Researcher: The target is the ferredoxin-type protein NapF from Alteromonadales: MVDLARRNFFKAKKLTTAPAIRLPWVLNETTFIAGCTQCGECLTSCPENIIQKGDGGFPEVNFLKGECTFCQACVESCQQPLFAERALASEINAWDLDISIKGDCLAVNDVFCQSCQECCETEAISFKYINSSVPQPQIKLSDCTNCGACVAICPQSSIELTPKKFCG

The starting nanobody, numbered sequentially along its chain, is: QVKLQESGGGLVQPGGSLRLSCASSVPIRRFPGMGWYRQAPGKQRELVAGITVLRKTEYADSVKGRFTISRDDAKNTVFLQMNSLTTEDTAVYYCNAERYSPRSREDYWGQGTQVTVSS

Predicted complex (target, then binder):
Amino acid sequence: MVDLARRNFFKAKKLTTAPAIRLPWVLNETTFIAGCTQCGECLTSCPENIIQKGDGGFPEVNFLKGECTFCQACVESCQQPLFAERALASEINAWDLDISIKGDCLAVNDVFCQSCQECCETEAISFKYINSSVPQPQIKLSDCTNCGACVAICPQSSIELTPKKFCG
Amino acid sequence: QVKLQESGGGLVQPGGSLRLSCASSVPIRRFPGMGWYRQAPGKQRELVAGITVLRKTEYADSVKGRFTISRDDAKNTVFLQMNSLTTEDTAVYYCNAERYSPRSREDYWGQGTQVTVSS
């Protein structure tokens, strides 16, 4: 009974189709899972309160709760060697996530909205007239920091940040 | 726009004390580190003291034991308590806050406050 319940728990991950978004500047998923002690220090340290317990008790980020300000409190709080060197933080991306705009976006449906452009500090999001009288969102991926500000602010929750496929 | 405003500088005799303050227009918990730098005439700007978001501190060797950096997150202010001042401490003192973003690092600087230690 106990073994079956434990095996079912590890096997029954079919309900989650998207991989977890880990903390900023984590080296990789394998290192994170192998080394994380699940101590919870990163959760309590995050001033934006975007870190939560995920599957198996491992920390994950939920950008629906807010944005990352790249303050590095979670990195500093961790006693395990899970992160890129702090001196390199400005030279490498905190995350490598795909960003997409879903079809229920107000602007895609010809309703004026530019909230995501207004919150984007790197100006990665712009709006252009394309084939509509309402400006349409465009994302310059090379300028996106994956901070999640646009995810939290979108009135339709139409913006997603998702991990790239893991099978590489 | 992030603005940092220093105060508390002035003229002091050797052996005296001063307390510098740096008020931020935004919450200081957003910065991984804040600190104080100083620049004497004809010298490069140098780190005096730093403090992290989790309150870990560092000091230049020349000020250890005499200077104390602290932060008050509720007041969005960083402090530098300077004791046992010598003429070698005479400089313009600048508040700094670092904001790290991937491929975009921004340093925010105050306008500076003059500290003069004169015998």
């Amino acid at each position: 009974m106990v073994d079956l319940a434990r095996r079912n728990f590890f096997k029954a991950k079919k309900l989650t189709t998207a991989p977890a978004i880990r903390l900023p500047w984590v080296l990789n998923e394998t290192t994170f899972i192998a080394g994380c002690t699940q101590c919870g220090e990163c959760l309590t340290s995050c001033p934006e309160n975007i870190i939560q317990k995920g599957d198996g008790g491992f920390p994950e980020v939920n950008f629906l709760k807010g944005e990352c300000t790249f303050c590095q409190a979670c990195v500093e709080s961790c006693q395990q060697p899970l992160f890129a060197e702090r001196a390199l933080a400005s030279e490498i991306n905190a995350w490598d996530l795909d960003i997409s705009i879903k079809g229920d976006c107000l602007a895609v449906n010809d309703v004026f909205c530019q909230s995501c452009q207004e919150c984007c500090e790197t100006e990665a999001i712009s709006f252009k007239y394309i084939n509509s009288s309402v400006p349409q969102p465009q994302i310059k991926l090379s300028d996106c920091t994956n901070c999640g500000a646009c995810v939290a602010i979108c009135p339709q929750s139409s913006i997603e940040l998702t991990p790239k496929k893991f099978c590489g | 726009q992030v603005k940092l405003q220093e105060s508390g500088g002035g003229l002091v005799q050797p052996g005296g004390s001063l307390r510098l303050s740096c008020a931020s227009s935004v919450p200081i918990r957003r910065f991984p580190g804040m600190g104080w730098y100083r620049q004497a005439p004809g010298k490069q700007r140098e780190l005096v003291a730093g403090i992290t978001v989790l309150r870990k501190t560092e000091y230049a060797d020349s000020v250890k034991g005499r200077f104390t950096i602290s932060r008050d997150d509720a007041k969005n202010t960083v402090f530098l308590q300077m004791n046992s001042l010598t003429t070698e401490d005479t400089a313009v003192y600048y508040c700094n806050a670092e904001r790290y973003s991937p491929r975009s690092r921004e340093d925010y600087w105050g306008q500076g406050t003059q500290v003069t230690v004169s015998s």

Modeller: All structures and binding effects here are computed estimates, and none has been tested by experiment.

Researcher: Should K56R, in the binder's CDR2, be considered a gain-of-binding mutation?

Modeller: No, predicted binding is neutral. K56 only grazes target E76, whereas arginine packs against it, forms a salt bridge and hydrogen bonds to its backbone. These additions bring no clear benefit, so the starting design remains the reference.

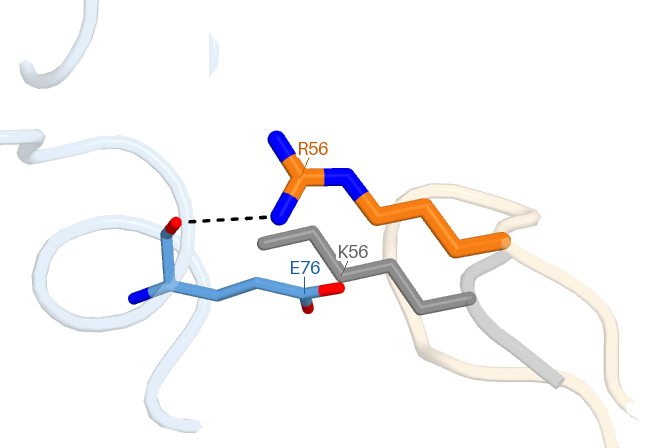
K56R beside target E76, with the old side chain gray, the new one orange and target residues blue. The close-ups each come from a single predicted structure, whose polar contacts are dashed; a bond that most other predictions lack is treated as absent in the text.

Researcher: Does K56R together with P102L, in CDR3, leave affinity intact?

Modeller: No, predicted affinity drops sharply. Binder P102 normally nestles against target W25, F70, N93, A94 and T145, but this mutant has no reliable bound arrangement. Since K56R alone is harmless, suspicion falls on the leucine.

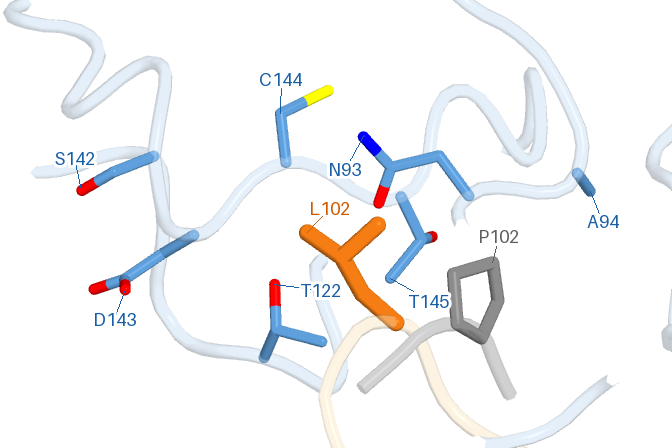
P102L overlaid on the earlier pose, near target N93, A94, D143 and T145.

Researcher: Rate P102L alone as positive, negative or null for affinity.

Modeller: Strongly negative, most likely. Again the binder cannot be placed with confidence, so this mutation is enough to explain the loss. Proline is compact and restricts the backbone, and the loop may need those properties in this setting.

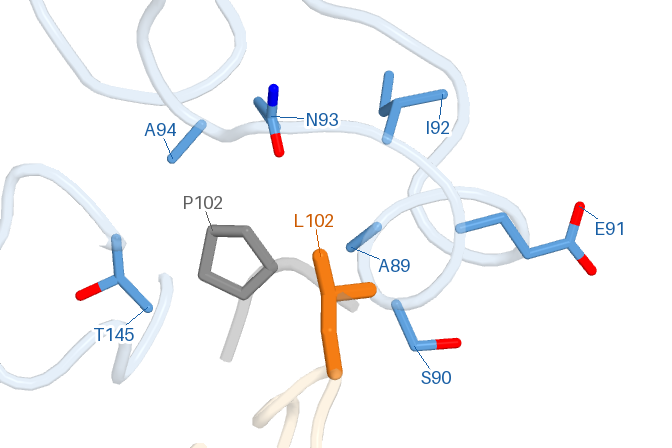
P102L overlaid on the earlier pose, near target S90, I92, N93 and T145.

Researcher: After R105Q, further along CDR3, how well does the binder bind?

Modeller: Probably far less well than before. R105 rests against target S90, and with glutamine no convincing complex emerges. That modest contact hardly explains so large an effect, though losing a positive charge against an acidic target could contribute.

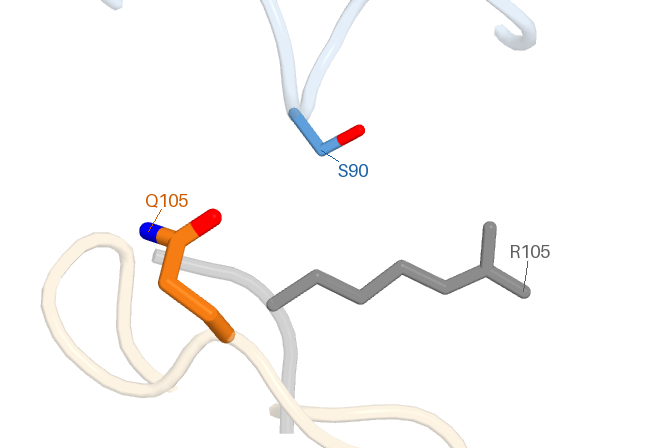
R105Q overlaid on the earlier pose, beside target S90.

Researcher: Would P32Y, in CDR1, count as a gain of binding?

Modeller: Yes, it is predicted to gain binding. The proline lies against target C71 and Q72. Tyrosine gives up C71, keeps Q72 and reaches E76 and R86, so its larger ring may help by covering more surface. Binder V53 and L54 pick up packing on target C71 and A73, respectively, and binder R99 hydrogen bonds to the backbone of target T69, although binder T52 loses its hydrogen bond to E76. The P32Y mutant becomes the reference.

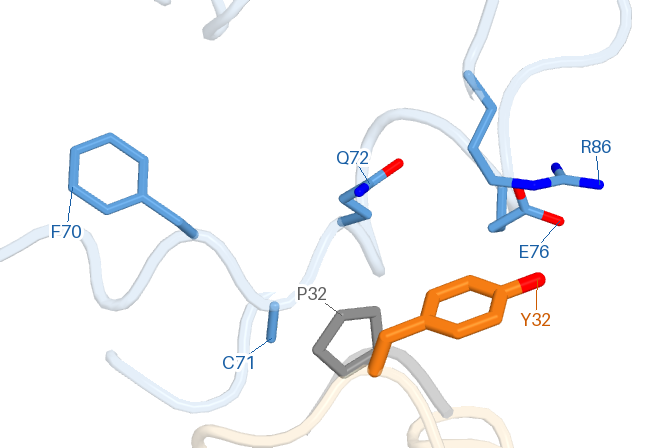
P32Y among target C71, Q72, E76 and R86.

Researcher: Is affinity preserved when S101G is added in CDR3?

Modeller: No, computed affinity falls steeply. Serine and glycine both just skim target W25, F70, A89 and S90, and binder R103 even gains packing on target N93. The contacts don't account for the drop, but glycine may leave the loop too flexible.

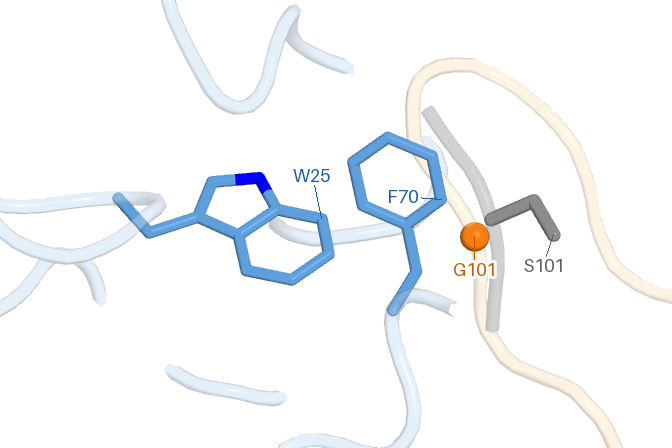
S101G near target W25 and F70.

Researcher: On the P32Y reference, is the pair K56R and P102L positive, negative or null?

Modeller: Very negative, most likely. Binder K56 has no consistent partner in this reference, while P102 still occupies its patch around target W25 and F70. With both replaced, the prediction settles on no dependable binding mode.

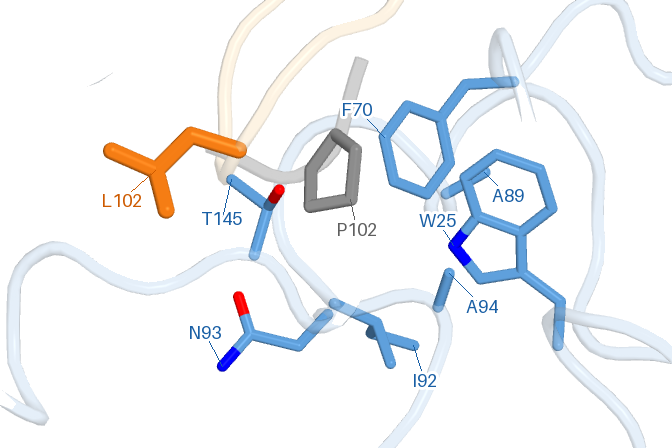
P102L near target W25, F70, N93 and T145.

Researcher: How well does that reference bind with only P102L?

Modeller: Probably much less well. The placement is uncertain even with K56 retained, so the tyrosine in CDR1 evidently cannot compensate for replacing this proline. The reference still carries only P32Y.

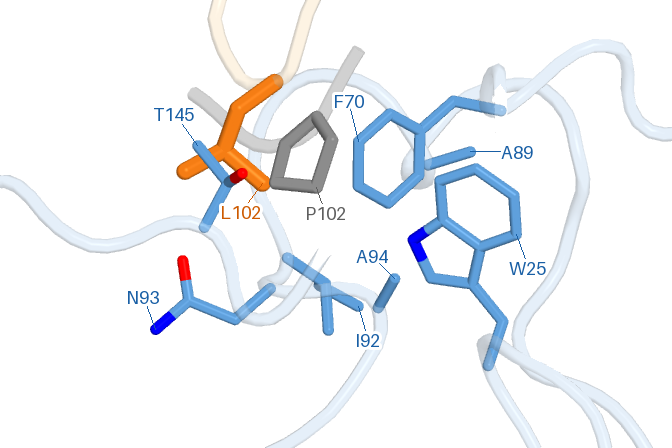
P102L with target W25, F70, I92 and A94.

Researcher: Should Y32P combined with S101L be considered a gain-of-binding mutant?

Modeller: Yes, it gains binding in the prediction. Restoring proline brings back its packing on target C71 and the T52 hydrogen bond to target E76, and binder L54 makes a backbone hydrogen bond to E76. The V53 contact with C71 and the R99 bond to T69 disappear. Meanwhile, L101 packs against target F70, which serine scarcely reached.

This mutant differs from the start only by S101L, yet surpasses P32Y, so the leucine earns the credit over the starting design. A hydrophobic side chain against an aromatic ring is a plausible reason. The reference now carries S101L alone.

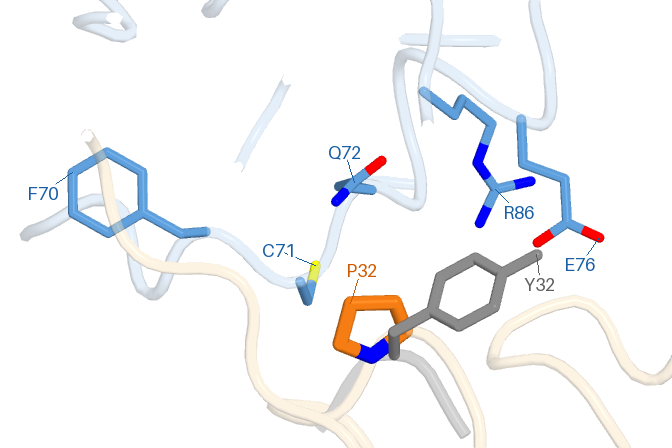
Y32P among target C71, Q72, E76 and R86.

Researcher: With L101 in place, does P102L leave affinity intact?

Modeller: Yes, predicted affinity is about the same. L102 keeps target T145 and meets D143, leaving the proline's other partners. Binder Y100 now packs on target W25 and S90, while binder R103 trades its backbone bonds to S90 and I92 for one to N93. Perhaps L101 anchors the loop well enough to let it rearrange. With no gain, the reference keeps P102.

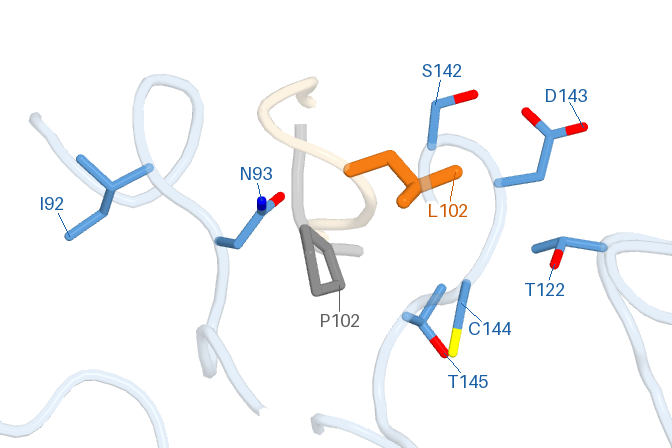
P102L near target N93, D143 and T145.

Researcher: How would you rate R30Y, in CDR1, for affinity?

Modeller: Negative, most likely. Arginine and tyrosine both lean on target T69, so the contacts offer no explanation. The ring finds no new partner, and the lost charge or flexibility may matter. R30 stays.

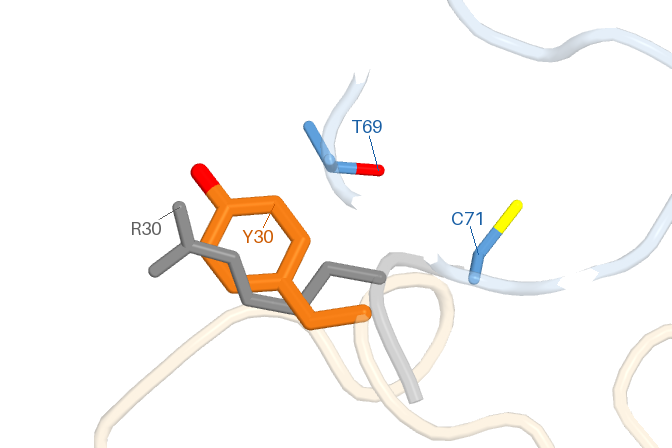
R30Y near target T69 and C71.

Researcher: After Y100D, in CDR3, how well does it bind?

Modeller: Probably far worse than before. Y100 lightly brushes target W25, F70, Q72, R86 and A89, whereas aspartate holds no lasting contact, and the binder shifts. L101 moves from target F70 to S90, P102 loses target W25, and R103 replaces R99 in the salt bridge to target E121. A new backbone bond from binder P32 to target R86 doesn't make up for it. The tyrosine may brace the loop so that its neighbours can pack.

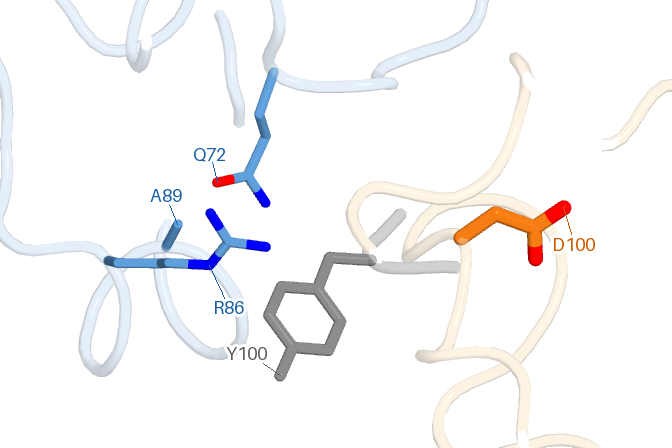
Y100D near target Q72, R86 and A89.

Researcher: Does P102D qualify as a gain of binding?

Modeller: No, a large loss is predicted, with no trustworthy bound structure. Proline's patch includes target W25 and F70, an unwelcoming place for a carboxylate that would have to shed water. Even with L101, which lets this position accept leucine, aspartate is not tolerated.

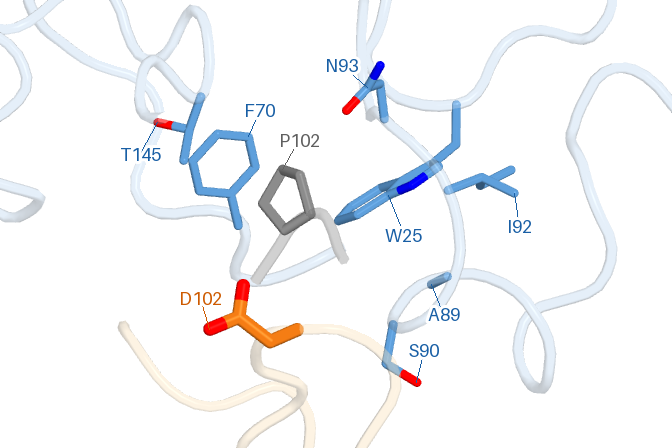
P102D overlaid on the earlier pose, near target W25, F70, N93 and T145.

Researcher: Does affinity hold up with R103Q, the next position along?

Modeller: No, modelled affinity drops a long way. Glutamine keeps the backbone hydrogen bonds to target S90 and I92 and the packing on I92 and N93. It even adds a hydrogen bond to N93, and binder P32 gains one to target R86. The contacts therefore don't explain the loss. As with R105Q, removing positive charge from CDR3 may be the cost.

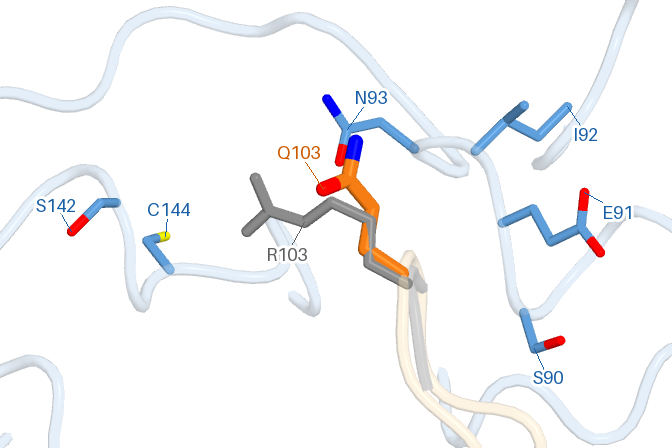
R103Q beside target S90, I92 and N93.

Researcher: Is R29S, in CDR1, positive, negative or null for affinity?

Modeller: Positive, most likely. Both residues pack on target P47. R29 forms a salt bridge with target E48 in the starting design, but not in the current reference, so serine may retain the useful contact without a long, mobile side chain. The contacts alone can't confirm that. R29S joins S101L in the reference.

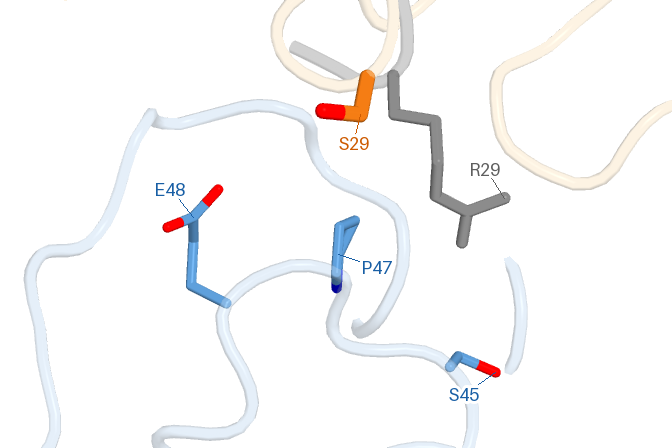
R29S near target S45, P47 and E48.

Researcher: How well does the binder bind after S104K, in CDR3?

Modeller: Probably about as well as before. Position 104 bonds to target S90 backbone to backbone, which either residue can do. Binder E106 also comes close to the like-charged target E121, with no evident net penalty. The reference keeps S104.

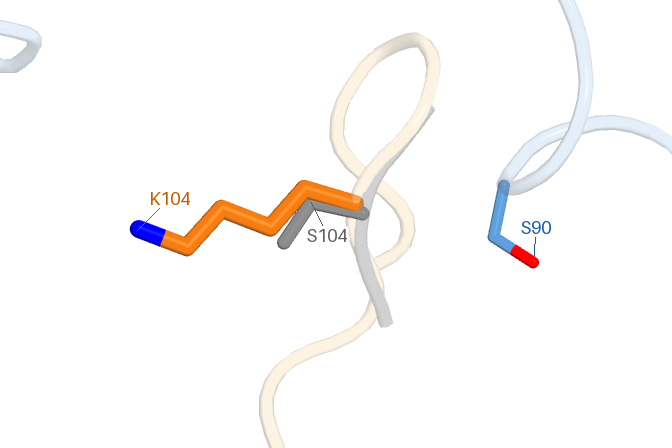
S104K beside target S90.

Researcher: Which design comes out best overall?

Modeller: The one carrying R29S and S101L, which has a confidently modelled interface and is predicted to bind far better than the start: QVKLQESGGGLVQPGGSLRLSCASSVPISRFPGMGWYRQAPGKQRELVAGITVLRKTEYADSVKGRFTISRDDAKNTVFLQMNSLTTEDTAVYYCNAERYLPRSREDYWGQGTQVTVSS

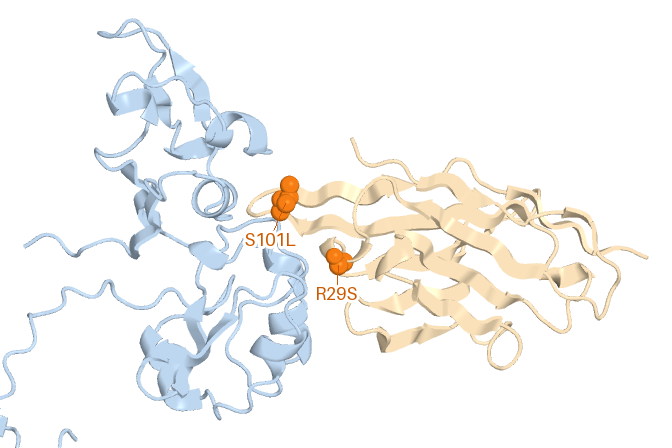
The final complex, with the target pale blue, the binder pale orange and the side chains at 29 and 101 as orange spheres.

Researcher: What does this target want from a binder?

Modeller: The predictions favor a well-supported CDR3 over target W25 and F70, with tyrosine at binder position 100, hydrophobic leucine at 101 and proline at 102. The backbone of binder residues 103 and 104 pairs with the target around S90 and I92, while binder E98 and R99 form salt bridges with target R86 and E121. Arginine is preferred to glutamine at 103 and 105.

In CDR1, they favor a small serine at 29 against target P47, arginine at 30 against T69, and proline at 32 against C71 and Q72. Tyrosine at 32 also helps, but is untested alongside L101. In CDR2, binder T52, V53 and L54 supply packing and hydrogen bonds around target A73, E76 and S77.

They argue against aspartate at 100 or 102, glycine at 101, tyrosine at 30, and leucine at 102 unless L101 is present. Extra polar contacts alone, as with K56R and R103Q, bring no predicted gain.